Q: What is the target?

A: It is a DUF1214 domain-containing protein from Pseudomonadota, possibly just one domain of it. The site is a set of strands and neighboring loops where aromatic side chains mix with serines and arginines.

Q: The binder is an 89-residue minibinder, and these are the sequences.

Target: MAGAPILPSRLYLNVQPPRNDGNTVYKLNVKHVPVNGFWSVSVYDENGYFKANTYKAYSLNNLTASKNPDGSVSIQFGGCDGKVPNCLPITKGWNYMVRLYRPQKEVLDAKWKFPEAQPVS

Starting binder: QRIRKDALIDAIEIVEAYGPIASKKQIKKFKELIKALKKAKKEDDEEAIERVLKEFSNLSDQLLELPEKNKKSSSEAKKLVEEGYDVLQ

Here is the predicted structure of the unmutated complex.
């Protein structure tokens, strides 16, 4: 960054879904995340731990995620059956963390916000 | 499994994303830091824990500078990610 202020290299957003009972499936869709590095989404149990699961799926990032034809990434929280792409298992009391590595200025200025997951049912 | 250290979690995620193109020296450093962290935790050595977490942060900064290209899965990187998550458990 020639002559520019040093931007923070990491930004974290923790989201507690309103209906985090472990039985309500959530989804989000995101495109064009303004980062120079990458972004990730991680699921935690009610105590802040990664819960072991048969998919070993704790985190998803934009470099390894399946992408939609328009380049967006759709993430599903819960209802994972081994066939749903980008699915993160959930438990009662769950929450998720978005990590943005090398976020660009519009994220830091709150001109762009990472979409919040919405319940499917 | 109450260790929710941002520096360690960042390093695990960055190794998952960039590990396949990381140098052998960088991969070796990650392994050494995992071992050092396990030892520091077992000994309850808070100064050592903080030093190791700082080194994880430095390694993460190096890896984030790698160009985005040729990302391919690697059995070594997958094992490192699993070892990292085991430390978090």
């Amino acid at each position: 960054m020639a002559g520019a202020p040093i931007l923070p290299s990491r930004l974290y957003l923790n989201v507690q879904p309103p209906r985090n009972d472990g039985n309500t499936v959530y989804k989000l869709n995101v495109k064009h995340v303004p980062v120079n590095g990458f972004w990730s989404v991680s699921v935690y149990d009610e105590n802040g731990y990664f819960k072991a699961n048969t998919y070993k799926a704790y985190s998803l990032n934009n470099l390894t995620a399946s992408k939609n034809p328009d380049g967006s990434v759709s993430i599903q929280f819960g209802g994972c059956d081994g066939k749903v792409p980008n699915c993160l298992p959930i438990t009662k009391g769950w929450n998720y963390m978005v990590r943005l590595y090398r976020p660009q200025k519009e994220v830091l200025d709150a001109k762009w916000k990472f979409p919040e997951a919405q319940p499917v049912s | 499994q109450r260790i929710r250290k941002d520096a360690l979690i960042d390093a695990i995620e960055i190794v998952e994303a960039y590990g396949p193109i990381a140098s052998k020296k960088q991969i070796k450093k990650f392994k050494e830091l995992i071992k050092a962290l396990k030892k520091a935790k077992k000994e309850d050595d808070e100064e050592a824990i903080e030093r190791v977490l700082k080194e994880f942060s430095n390694l993460s900064d190096q890896l984030l500078e790698l160009p985005e290209k040729n990302k391919k899965s690697s059995s070594e990187a997958k094992k490192l990610v699993e070892e990292g998550y085991d430390v978090l458990q």

How do they meet?

A: The binder's first helix lies against the strands, with D10 and E13 forming salt bridges to target arginines. Its third helix reaches target R10 and Y101, and its fourth meets target F50 and Y58. All structures and outcomes here are computed predictions, plausible but unconfirmed by measurement. Each variant is compared with its parent, the best design so far.

Q: What do Y18F and Y85R do together?

A: The pair is predicted to be deleterious. In the first helix, F18 keeps the tyrosine's contact with target F38 and adds L63. In the fourth, R85 gives up contact with target F50 and Y58 for a hydrogen bond to S59. Binder E13 also loses its hydrogen bond to target Y101. The lost aromatic packing may be the cost, though neither replacement is tested alone.

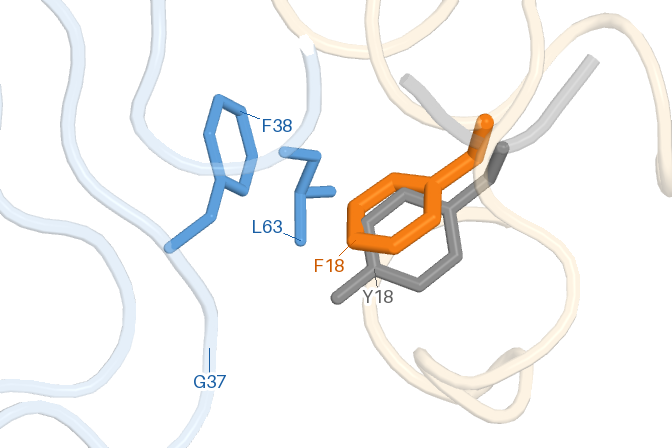
Y18F near target G37, F38 and L63, with the old side chain gray, the new one orange and target residues blue. In every panel, a dashed line is a polar contact in that particular model; some don't hold up in repeat predictions, and the text doesn't count them.

Q: And I14V, in the first helix?

A: This variant is expected to be a stronger binder and becomes the parent. Isoleucine touches target F38 and Y101, while valine touches only F38. Binder E13 now rests against target Y101 instead of hydrogen bonding to it, and binder D10 loses its salt bridge to target R99. A smaller side chain may let the helix settle better, but the contacts offer no clear explanation.

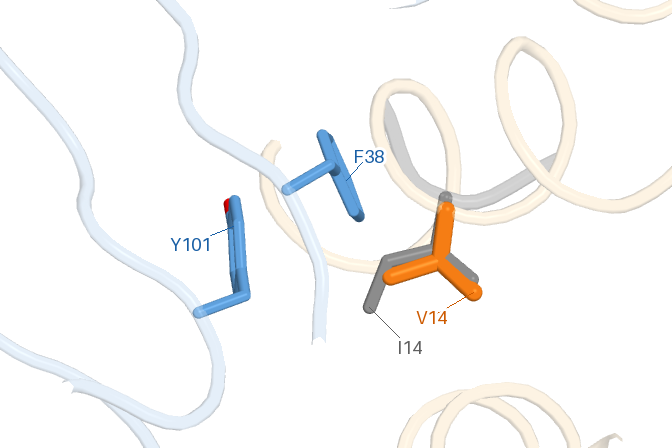
I14V beside target F38 and Y101.

Q: What about L64M with L88I?

A: A weaker binder is expected. In the third helix, methionine keeps the leucine's contact with target Y101 and its backbone hydrogen bond to R102, but trades contact with F38 for R102. In the fourth, I88 meets target F50 just as leucine does. Either change of shape could be responsible.

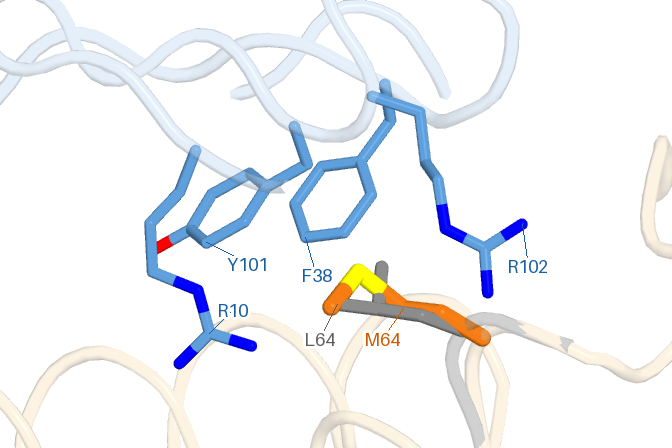
L64M among target R10, F38, Y101 and R102.

Q: How does the loop replacement E68V fare?

A: It is predicted to be neutral. The glutamate has no lasting contact with the target, and valine's new one with target G37 apparently adds too little to matter.

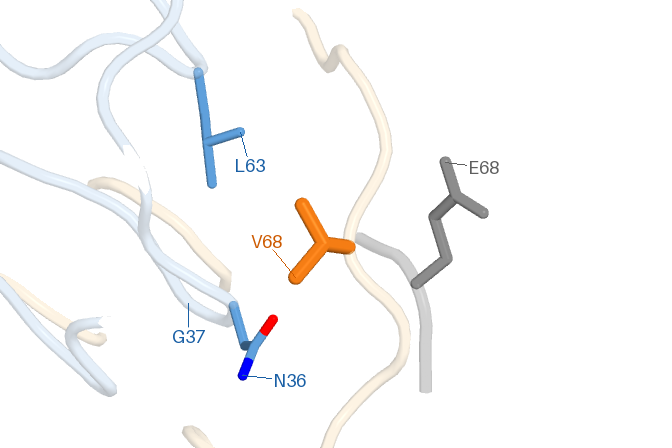
E68V near target N36, G37 and L63.

Q: And L64E?

A: This is predicted to be strongly deleterious. Glutamate gains a salt bridge to target R10, and binder Y18 reaches target L63, but the leucine's packing with target F38 and Y101 and its backbone hydrogen bond to R102 disappear. A charge seems a poor substitute for a hydrophobic side chain beside these rings.

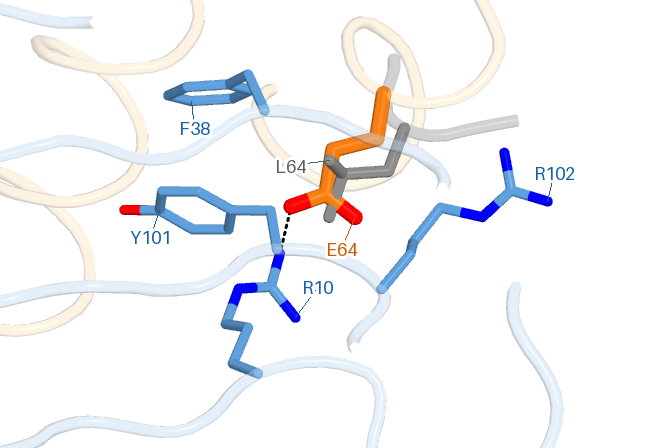
L64E with target R10, F38, Y101 and R102.

Q: What does Q89L do at the binder's C-terminus?

A: It is predicted to be beneficial and is carried forward. Glutamine only grazes target F50, A52 and Y58, whereas leucine nestles against them and K51. A nonpolar side chain probably covers this aromatic patch better than an amide does.

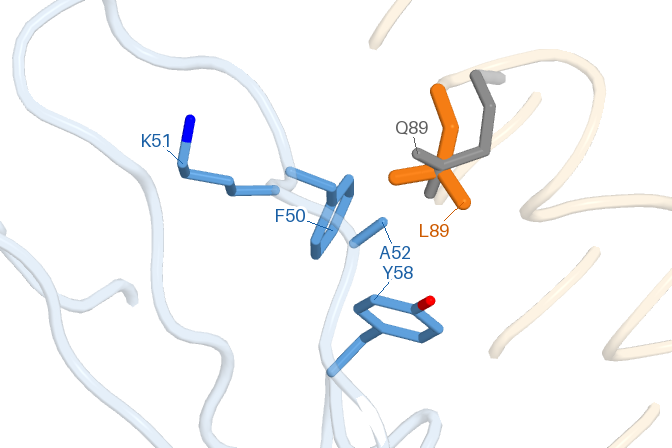
Q89L beside target F50, K51, A52 and Y58.

Q: What about K5Q, in the N-terminal loop?

A: The predicted effect is neutral. Lysine touches target Y44 and hydrogen bonds to the backbone of G48, and glutamine does neither. Binder R2 picks up target Y44 and binder E16 hydrogen bonds to target N61, which may compensate.

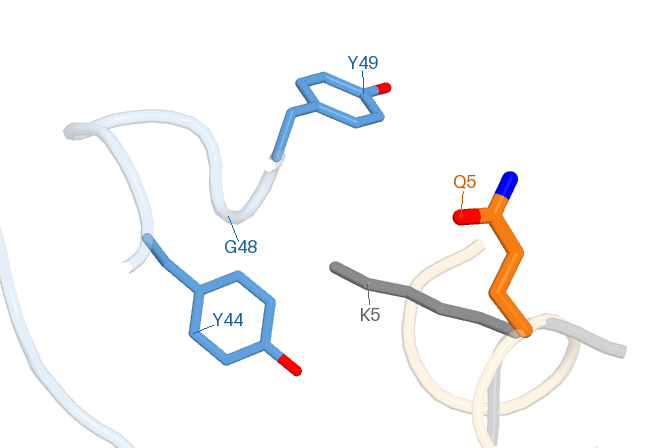
K5Q near target Y44, G48 and Y49.

Q: And E13Q with A17L, both in the first helix?

A: Together they are predicted to be neutral. Q13 stays against target F38 and Y101 but loses the glutamate's hydrogen bonds to S40, S42 and S59 and its salt bridge to R99. L17 adds target L63 to the alanine's contact with F38. Binder D10 regains target R99, binder E16 and Y85 hydrogen bond to target N61 and S59 respectively, and binder E82 loses a salt bridge to target K56. These gains and losses may cancel.

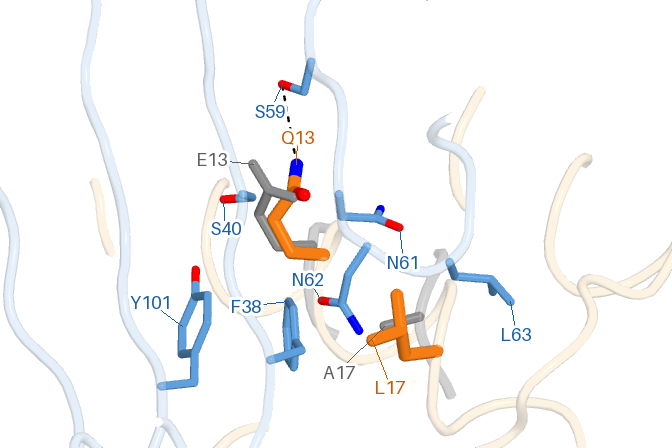
E13Q and A17L with target F38, S40, S59, L63 and Y101.

Q: How about S60V with K71Y?

A: This variant is expected to be a stronger binder, so both replacements enter the parent. In the third helix, serine merely skims target R10, while valine sits against it. In the following loop, lysine brushes target L63, while tyrosine lies against L63 and T64. Binder R2 also gains contact with target Y49, and binder R4 touches target G48 and hydrogen bonds to its backbone. Fuller packing probably helps, but the credit cannot be divided.

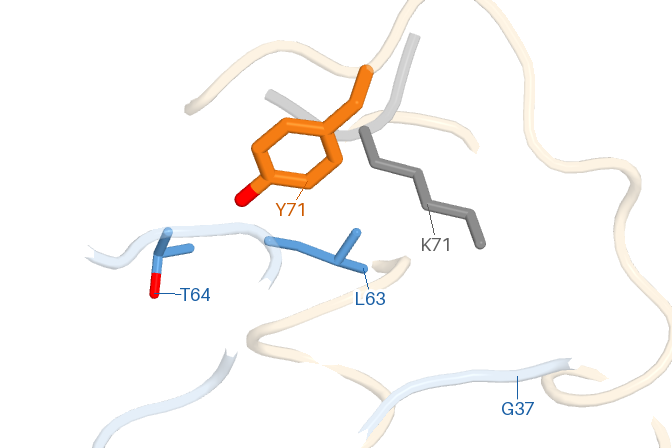
K71Y near target G37, L63 and T64.

Q: Does the charge reversal K69E matter?

A: It is predicted to be neutral. Neither side chain at this loop position engages the target consistently.

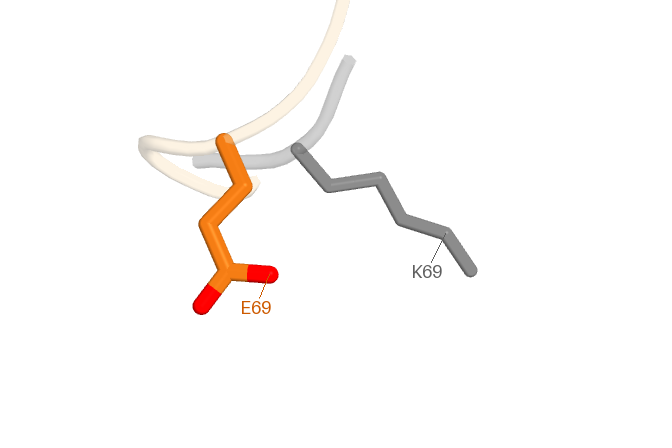
K69E, with no target residue close enough to draw.

Q: What about R4S and D6S?

A: No change in binding is expected. S4 loses the arginine's contacts with target G48 and Y49, including the hydrogen bond to the G48 backbone. In the first helix, S6 only grazes target Y12, which aspartate rests against. These contacts appear dispensable.

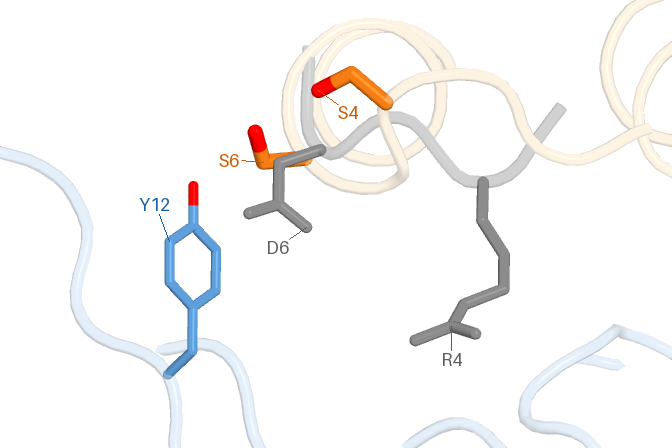
R4S and D6S with target Y12, the old binder laid onto the new pose.

Q: And K5Q on the present parent?

A: Again the prediction is neutral. Here even the lysine makes no lasting contact with the target, and glutamine adds none.

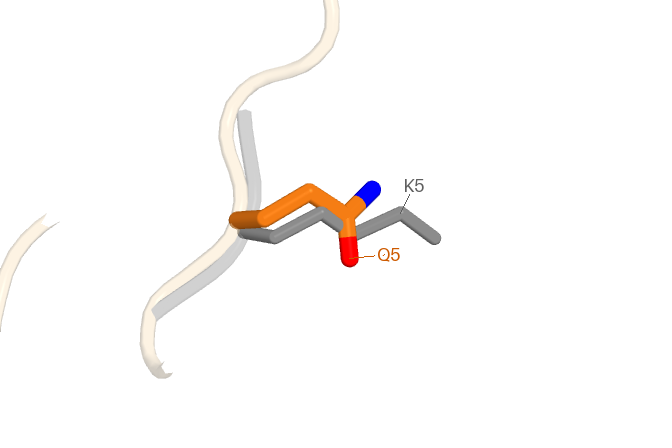
K5Q, with no target residue within drawing range.

Q: What if K5Q comes with V87I?

A: That combination is also predicted to be neutral. Position 87 is in the fourth helix, and neither position holds on to the target before or after replacement.

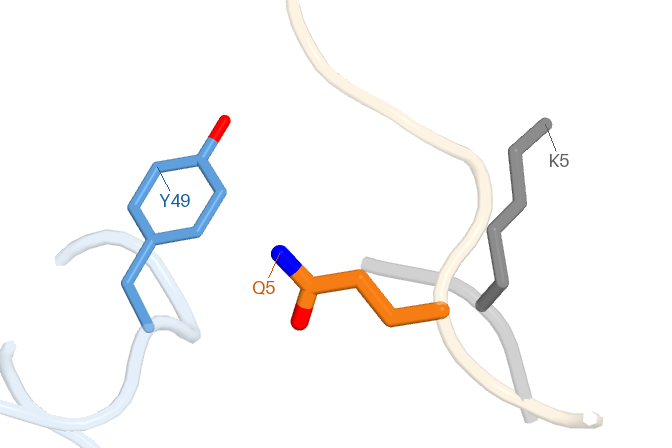
K5Q near target Y49.

Q: What does R2P do?

A: This variant is expected to bind about as well as the parent. Proline touches target Y49 just as arginine does, so this loop contact seems not to need a charge.

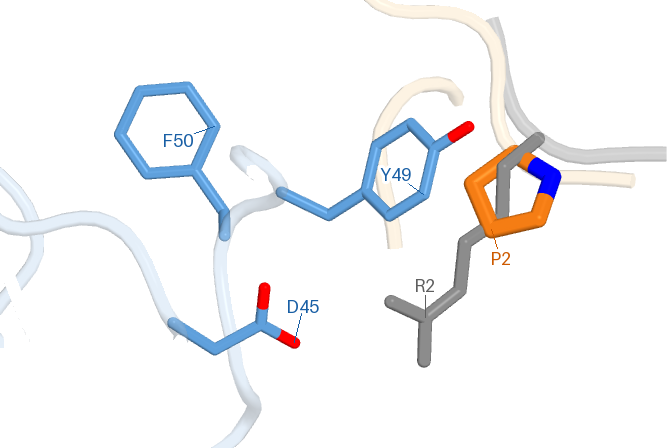
R2P near target D45, Y49 and F50.

Q: And E13D with E16R, in the first helix?

A: The pair is predicted to be neutral. The shorter D13 keeps contact with target F38 and Y101 and the hydrogen bond to S40. It gains a hydrogen bond to Y101 but loses the one to S59 and the salt bridge to R99. E16 only skirts target S59, N61 and T64, whereas R16 leans on T64. As with Q13, the salt bridge can apparently go, at least alongside another replacement.

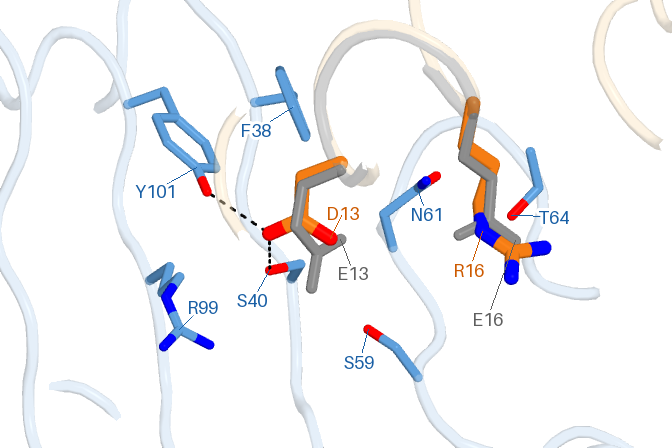
E13D and E16R with target F38, S40, S59, N61, T64, R99 and Y101.

Q: What about Y85A with L89F?

A: This variant is expected to be a much weaker binder. Alanine loses the tyrosine's packing with target F50 and Y58, while F89 keeps the leucine's contacts with F50, A52 and Y58 but not K51. Binder R4 lets go of target G48, and binder E13 loses its hydrogen bond to target S59, though binder E16 gains one to target N61. Removing the ring at 85 is a plausible cause, consistent with the Y85R variant, but L89F may contribute.

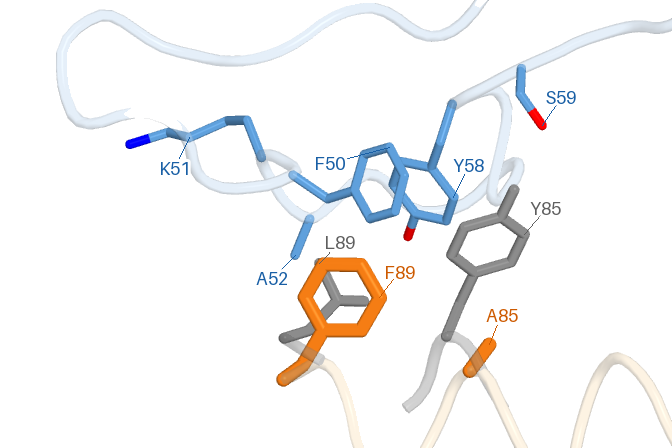
Y85A and L89F with target F50, K51, A52, Y58 and S59.

Q: Which design comes out best overall?

A: The one carrying I14V, S60V, K71Y and Q89L. It is expected to be a much stronger binder than the start, and its interface is predicted with confidence.

Final binder: QRIRKDALIDAIEVVEAYGPIASKKQIKKFKELIKALKKAKKEDDEEAIERVLKEFSNLVDQLLELPEKNYKSSSEAKKLVEEGYDVLL

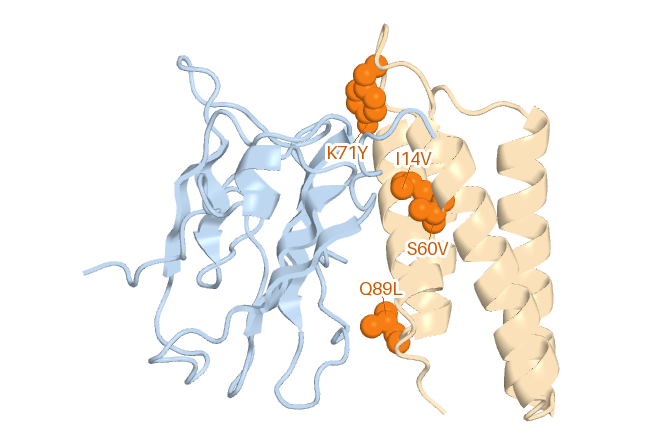
The final complex, with the target pale blue, the binder pale orange and side chains that differ from the start as orange spheres.

Q: What does this target want from a binder?

A: The predictions favor hydrophobic cover for its aromatic patches. Around target F38 and Y101, that means a compact valine at binder position 14 and leucine at 64, with A17 and Y18 alongside. Around target F50 and Y58, it means Y85, L88 and L89. Valine at 60 against target R10 and tyrosine at 71 against target L63 and T64 are favored as a pair.

Binder D10 and D61 form salt bridges with target R10, though neither is varied. Binder E13 reaches target S40, S59 and R99, yet glutamine or aspartate is tolerated there in combination with another replacement. The replacements at binder positions 2, 4, 5, 6, 68, 69 and 87 make little predicted difference.

The predictions argue against glutamate at 64, even with a new salt bridge, and against pairing L64M with L88I. They also suggest keeping the ring at 85, since both variants without it are expected to bind more weakly, although each carries a second replacement.